Student: How does a minibinder grip a surface where greasy side chains lie right beside charged ones? The target is a DUF488 domain-containing protein.

Its sequence is: MTVVERRLWTIGFTKKSAEHFFNSLRDAGVKRLIDVRLNNISQLAGFAKRDDLRFFLKDLAGIEYSHLLDLAPLEGMLDAYKKKRISWAAYELQFLQLMRDRRIEEVLPRELFDASCLLCSEDTPHHCHRRLVAEYLQGHWKDFSVRHLR

The starting binder is: SKIEKKLEKKIKRFLEKLKKHKKEQGLSKEQFNEYAFLYLIVKGSQYPKNKDLFIDVFEEYLKIFQ

This is the structural model for those sequences.
Amino acid sequence: MTVVERRLWTIGFTKKSAEHFFNSLRDAGVKRLIDVRLNNISQLAGFAKRDDLRFFLKDLAGIEYSHLLDLAPLEGMLDAYKKKRISWAAYELQFLQLMRDRRIEEVLPRELFDASCLLCSEDTPHHCHRRLVAEYLQGHWKDFSVRHLR
Amino acid sequence: SKIEKKLEKKIKRFLEKLKKHKKEQGLSKEQFNEYAFLYLIVKGSQYPKNKDLFIDVFEEYLKIFQ
């Protein structure tokens, strides 16, 4: 059976020009940006702030915007990692347990993630929860491929 | 020209949307100009054949909206 594989992307906005960020999303064919940040309003500048990002996604690329707190870390664990009170390895284990506790693969519709891109702030995915979410979902939803936009 | 008028209409529509967005979000004049410039750069890259014309028309209309 030939089945078109579903696509989930990830992207971060740090160290990216606006031109690179929006054109990468448009050129990849992203239909929805799923914001997995805990904070998408406070202490943010420029186009990364929620309402400004939604405005430009619509006008520059025709991309829908959703913010899913179910995919965001808890404030305590994020703070502990950022202040170096816990390692990445410890954070990763806690975050993956959080995704299991929230049962995200059961409570979120898989169709929402088709042609969608997970957004967080980090430049690269390797120390960012957007990668953990993508890998977690791919482990439960075998018809998805994951690609990290750089 | 036809192309120039098409770009003009698109630019006018965007600047009106941005002005509304500025009022709704309480953007400063500097943030408005920054976002107008962001649109110029990103949208201009999507018109490689007519980029110079797009830039010229955009800059003309930006003066009106300031």

Tutor: It has to cover the hydrophobic patch without leaving nearby charges short of partners or water. The target's Phe22, Phe47, Phe55, Phe56 and Leu60 lie among Glu19, Arg26, Asp27, Asp51, Asp52 and Asp59. The binder's first helix sits around target Phe55, and its second runs past target Phe56 and Leu60 toward Arg26. All the structures and outcomes here are computed predictions, judged at the interface, and none is measured.

Student: Is the binder edit Lys43Ile bad news for binding?

Tutor: Yes, the prediction is worse. Both side chains rest against target Leu60 from the second helix. Elsewhere, binder Leu38 gains target Leu60 but loses Phe47, while binder Phe14 and Val42 lose target Phe56 and Ala18, respectively. The branched isoleucine may unsettle the surrounding fit.

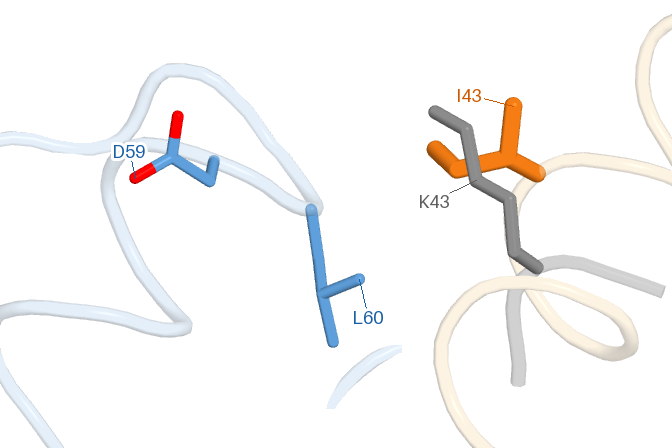
Lys43Ile near target Asp59 and Leu60, with the old side chain gray, the new one orange and target residues blue. Only one of the repeated predictions is pictured each time, with dashes for its possible hydrogen bonds; the text counts only contacts that most of the models share.

Student: Does Ser45Arg sacrifice binding strength?

Tutor: Yes, predicted strength falls. This second-helix serine touches target Glu19 and hydrogen-bonds to Asn23. Arginine keeps that bond and adds a salt bridge to target Asp27, but leaves Glu19. Other binder contacts shift too, with packing lost at target Gly46, Phe47 and Phe56, which may outweigh the bridge.

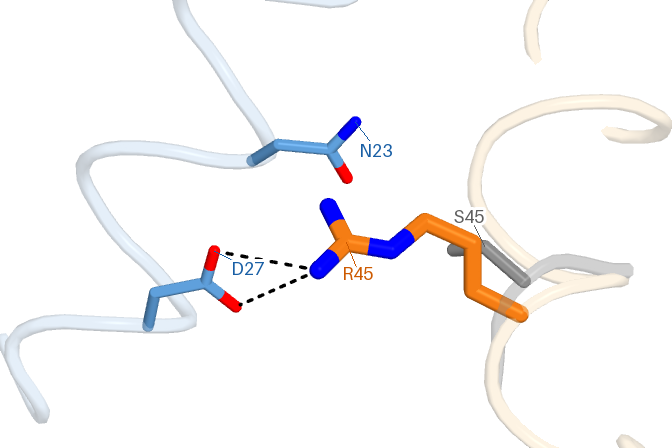
Ser45Arg near target Asn23 and Asp27, with the old binder overlaid on the new pose.

Student: Does Leu18Asn strengthen binding?

Tutor: No, it is expected to be far weaker. Leucine lies against target Phe55 from the first helix, and the mutant cannot be placed with confidence. A polar amide probably covers that ring poorly.

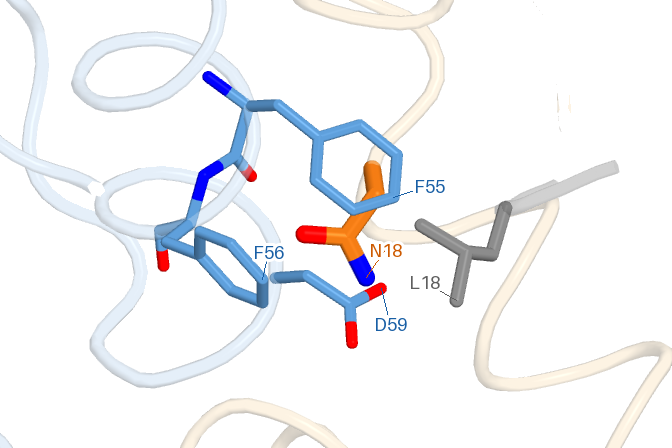
Leu18Asn overlaid on the earlier pose, near target Phe55, Phe56 and Asp59.

Student: How would you classify Lys17Leu, Val42Ile and Lys43Tyr together: enhancing, neutral or detrimental?

Tutor: Strongly detrimental to predicted affinity, with no reliable complex. In the current lead, Lys17 touches target Phe55 and pairs with Asp59, a salt bridge that leucine cannot make. Binder Val42 nestles among target Ala18, Glu19, Phe22 and Leu60, and binder Lys43 also meets that leucine. Lost charge or added bulk could be responsible.

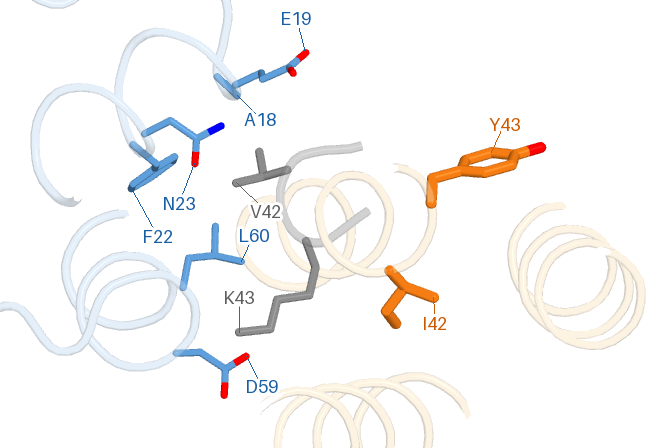
Val42Ile and Lys43Tyr overlaid on the earlier pose, near target Glu19, Phe22 and Leu60.

Student: Would the Gln46Val mutant bind less well than the current lead?

Tutor: Yes, far less well by prediction, and its placement is uncertain. From the second helix, glutamine touches target Arg26 and hydrogen-bonds to Asn23 and the Leu60 backbone. Valine's side chain can make neither bond, so this spot seems to need polarity.

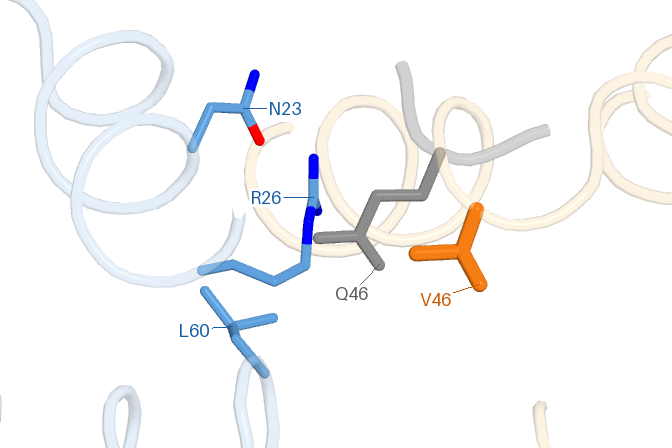
Gln46Val near target Asn23, Arg26 and Leu60.

Student: Is combining Leu38Ile, Gln46Asp and Asn50His bad news?

Tutor: No, it is good news for predicted binding, and this becomes the current lead. Binder position 38, on the second helix, keeps target Ala18 and Phe56 while trading Phe47 for Phe22. Binder Asp46 exchanges glutamine's hydrogen bonds for a salt bridge with target Arg26. That arginine also bonds to the backbone of binder Val42, although binder Lys43 now puts a like charge nearby and some packing is lost elsewhere. Binder position 50, in a loop, has no lasting target contact before or after. The salt bridge plausibly helps, but no edit can take sole credit.

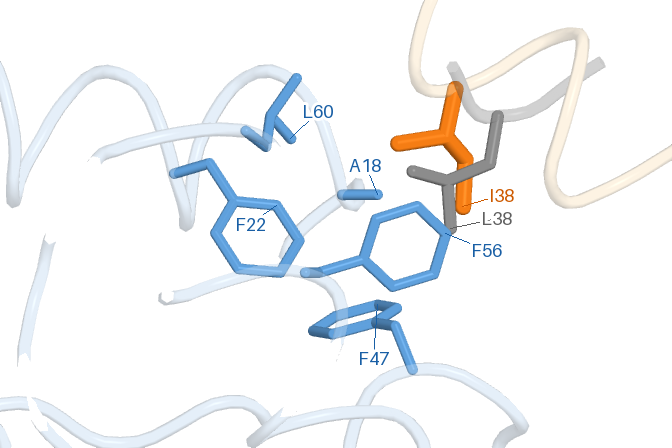
Leu38Ile near target Ala18, Phe22, Phe47 and Phe56.

Student: Does Leu18Ala cost binding strength?

Tutor: Yes, the computed loss is large, and no dependable arrangement emerges. Alanine is nonpolar but probably too short to cover target Phe55 as leucine does. Together with the asparagine result, this suggests that both reach and greasiness matter.

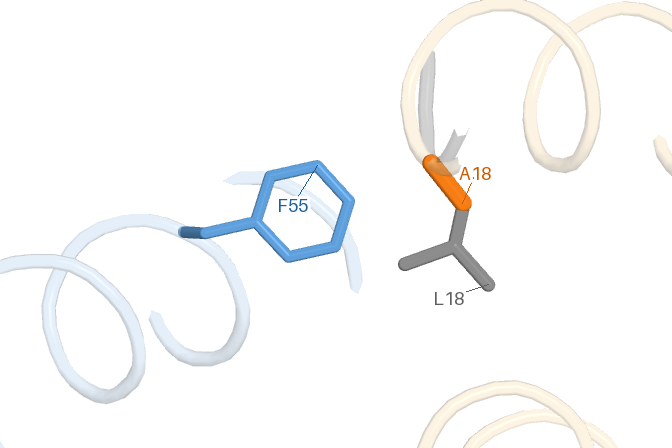
Leu18Ala beside target Phe55.

Student: Do Lys17Arg, Tyr35Arg and Ile38Trp tighten binding?

Tutor: No, modelled binding is much weaker, with the binder's position unresolved. Its second-helix Tyr35 lies on target Phe56 and hydrogen-bonds to Asp52 and the Gly46 backbone. Arginine there removes the ring, while tryptophan may overfill isoleucine's space by target Phe22. The edit at binder position 17 keeps the charge, but its effect cannot be separated out.

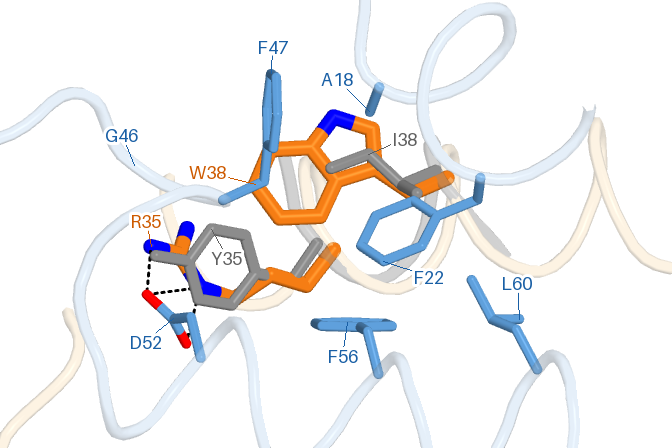
Ile38Trp and Tyr35Arg near target Phe22, Gly46, Asp52 and Phe56.

Student: Is Ile38Asn enhancing, neutral or detrimental?

Tutor: Severely detrimental in the prediction, which offers no trustworthy complex. Isoleucine sits against target Ala18, Phe22 and Phe56. Burying an amide there would likely strip away its water without supplying hydrogen-bond partners.

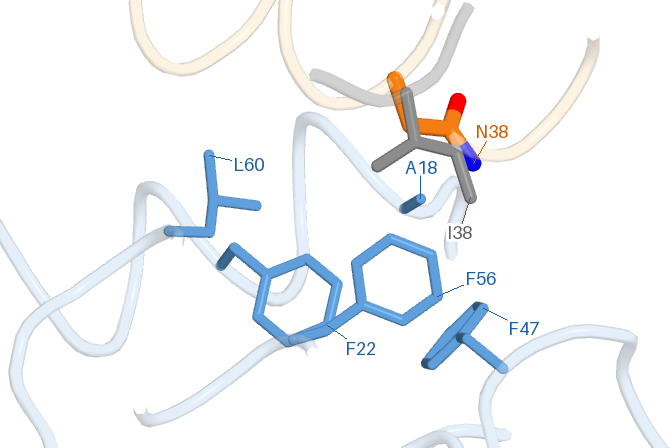
Ile38Asn near target Ala18, Phe22 and Phe56.

Student: Would a mutant with Leu27Phe, Val42Asp and Ser45Thr bind less well?

Tutor: Yes, it is expected to bind much less well, and where it sits is unclear. In the current lead, loop residue Leu27 only grazes target Asp52, and binder Ser45 only grazes target Asn23. Binder Val42 is closely engaged with target Glu19, Arg26 and Leu60. An acid beside that glutamate and leucine is my main suspect, though it is not tested alone.

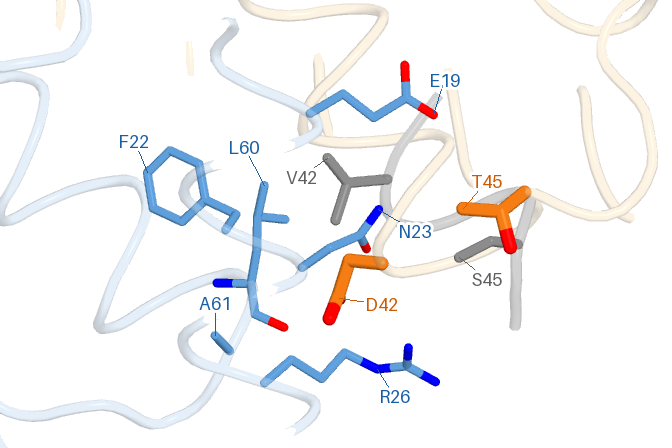
Val42Asp and Ser45Thr near target Glu19, Asn23, Arg26 and Leu60.

Student: Are Phe14Glu, His21Tyr and Lys43Glu bad news together?

Tutor: Yes, very bad news for predicted binding, with no convincing fit. On the first helix, Phe14 touches target Phe55 and Asp59, while binder His21 touches target Phe55 and hydrogen-bonds to Asp52. Glutamate at 14 may be repelled, and tyrosine may spoil the hydrogen bond. Glutamate at 43 could suit target Arg26, but any such benefit is hidden.

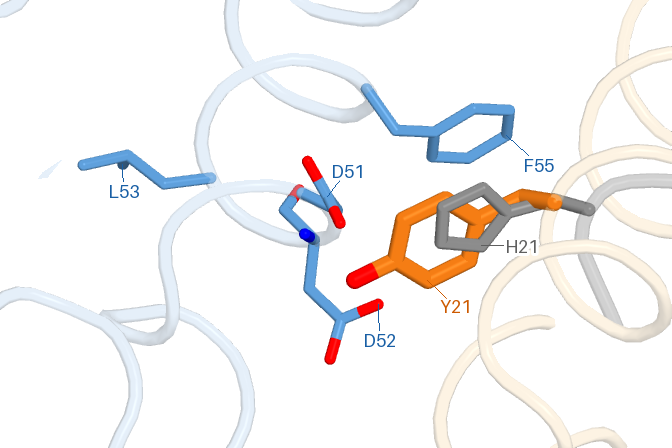
His21Tyr overlaid on the earlier pose, near target Asp51, Asp52 and Phe55.

Student: Does Ser45Arg sacrifice strength when made on the current lead?

Tutor: No, predicted strength improves, and the edit is kept. Where serine only brushes target Asn23, arginine rests against it and forms a salt bridge with Asp27, despite the nearby positive Arg26. Binder Tyr39 regains target Leu60, and binder Val42 regains target Phe22. The contrast with the starting design may arise because serine now has little to lose, or because binder Asp46 offsets the crowding of positive charges.

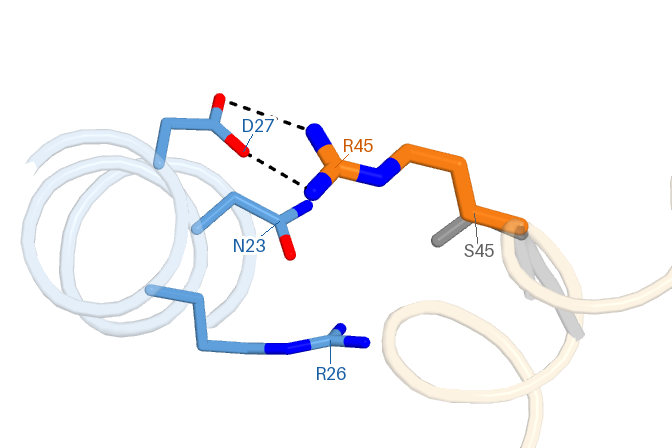
Ser45Arg near target Asn23, Arg26 and Asp27.

Student: Do Tyr35Phe, Val42Ala and Arg45Lys strengthen binding?

Tutor: No, computed binding weakens greatly, leaving the geometry in doubt. Phenylalanine lacks the hydroxyl for bonding to target Gly46 and Asp52. Alanine offers less than valine to target Phe22 and Leu60, and lysine may reach target Asp27 less well than arginine. Any of these could contribute.

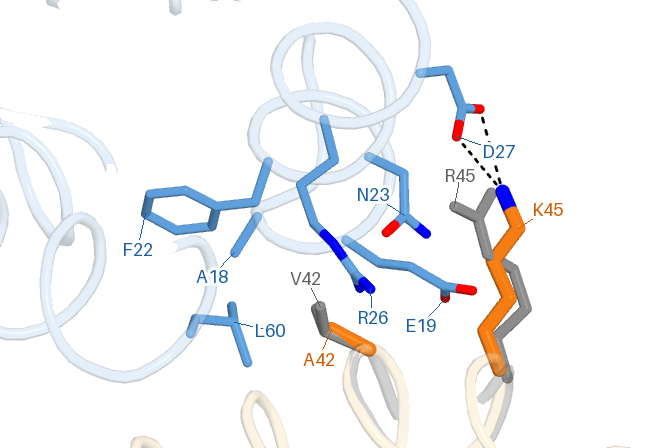
Val42Ala and Arg45Lys near target Phe22, Arg26, Asp27 and Leu60.

Student: How would you classify Phe14Leu, Leu18Phe and Tyr35Phe?

Tutor: Highly detrimental to modelled affinity. Binder Leu14 loses the phenylalanine's hold on target Phe55 and Asp59, while binder Phe18 still meets target Phe55. Binder Phe35 touches target Phe47, Asp52 and Phe56, but the tyrosine's hydrogen bonds are gone. The losses at 14 and 35 may outweigh a new hydrogen bond from binder Arg45 to target Asn23.

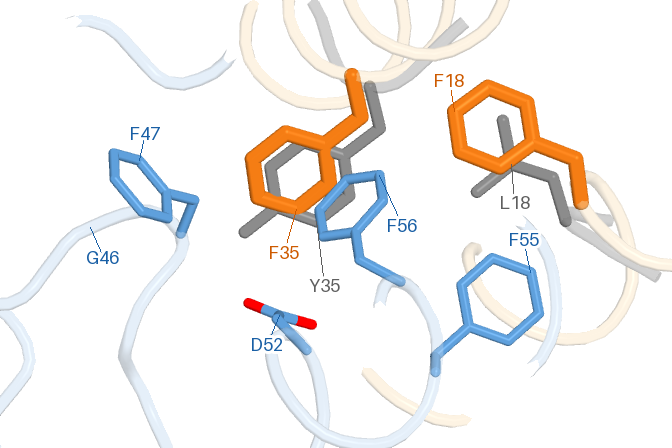
Tyr35Phe and Leu18Phe near target Phe47, Asp52, Phe55 and Phe56.

Student: Would Tyr39Leu bind less well than the current lead?

Tutor: Yes, less well by prediction. On the second helix, leucine keeps tyrosine's contact with target Leu60 and adds Phe56. However, binder Phe14 leaves target Phe55 and Asp59, and binder Val42 leaves target Phe22. The local gain seems to come at the expense of the wider fit.

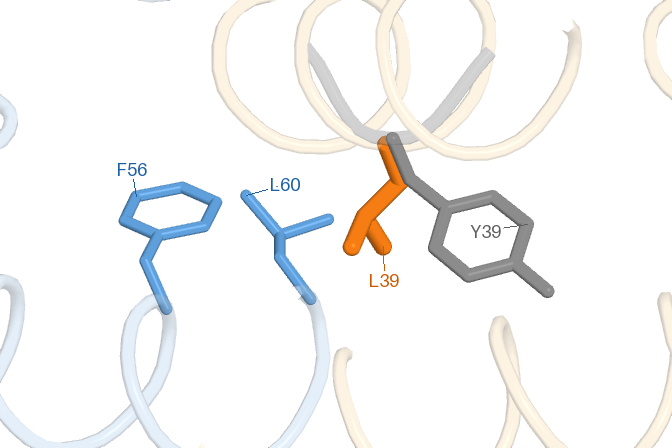
Tyr39Leu near target Phe56 and Leu60.

Student: Do Leu27Met, Tyr35Glu and Lys43Tyr spell bad news?

Tutor: Yes, predicted binding is far poorer, with no credible placement. Glutamate replaces the ring on target Phe56 and would bring negative charge beside Asp52. Binder Lys43 touches target Leu60 and hydrogen-bonds to its backbone, which tyrosine may not manage. Binder Leu27 hardly reaches the target, so it seems a less likely cause.

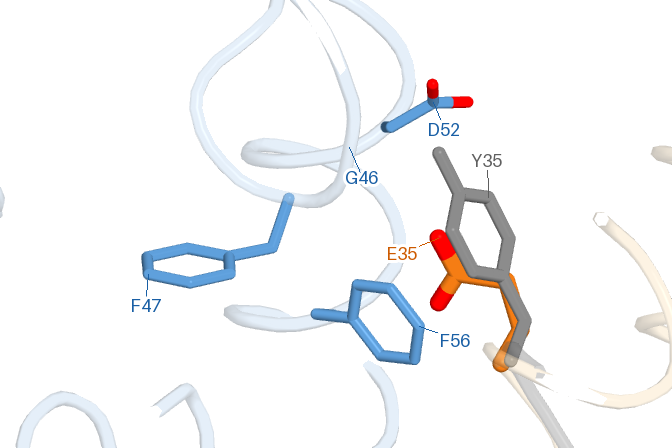
Tyr35Glu overlaid on the earlier pose, near target Gly46, Asp52 and Phe56.

Student: Does Ile41Lys give up binding strength?

Tutor: No, predicted strength rises, and this mutant becomes the current lead. Both side chains lie against target Glu19 from the second helix, so the contacts alone do not explain the gain. A positive charge may suit that acidic neighbour, although no salt bridge appears.

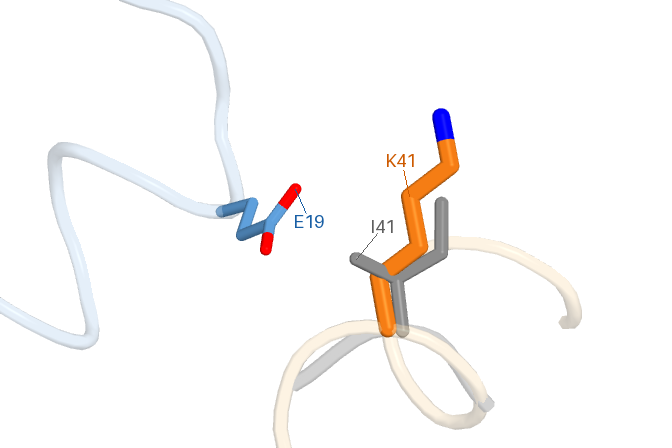
Ile41Lys beside target Glu19.

Student: Which design is best overall?

Tutor: The one carrying Leu38Ile, Ile41Lys, Ser45Arg, Gln46Asp and Asn50His. Its interface is modelled with confidence, and it is predicted to bind far better than the start.

Its sequence is: SKIEKKLEKKIKRFLEKLKKHKKEQGLSKEQFNEYAFIYLKVKGRDYPKHKDLFIDVFEEYLKIFQ

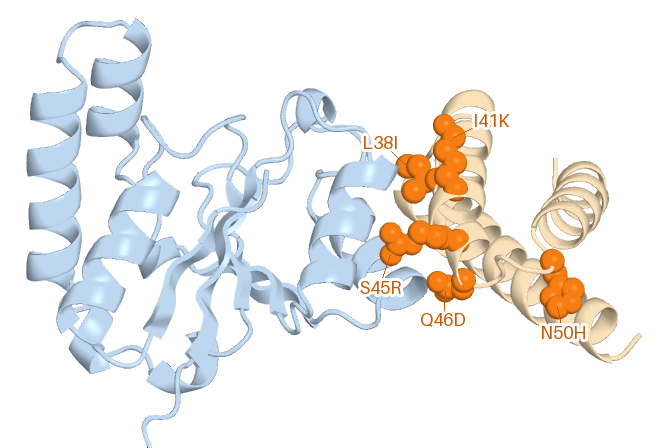
The whole final complex, with the target pale blue, the binder pale orange and side chains that differ from the start as orange spheres.

Student: So what does this target want from a binder?

Tutor: The predictions favor a closely fitted hydrophobic centre. On the binder's first helix, Phe14 and Leu18 cover target Phe55, while binder Lys17 and His21 engage target Asp59 and Asp52, respectively. On the second, Tyr35 offers a ring to target Phe56 and a hydroxyl to Asp52. Medium-sized nonpolar side chains at binder positions 38 and 42 meet target Phe22, and binder Tyr39 and Lys43 cover target Leu60. Single edits support the choices at 18, 38, 39 and 43, while the rest lean on contacts and combined edits.

At the edge, they favor complementary charge: binder Lys41 by target Glu19, binder Asp46 by target Arg26, and binder Arg45 by target Asp27. That last pairing helps only in the design already edited at 38, 46 and 50.

They argue against shrinking binder position 18, putting a polar amide at 18 or 38, or swapping in leucine at 39, isoleucine at 43 or valine at 46. Every combination that replaces binder Phe14, Tyr35 or Val42 also fares far worse, so the predictions favor keeping those and matching the charges around them.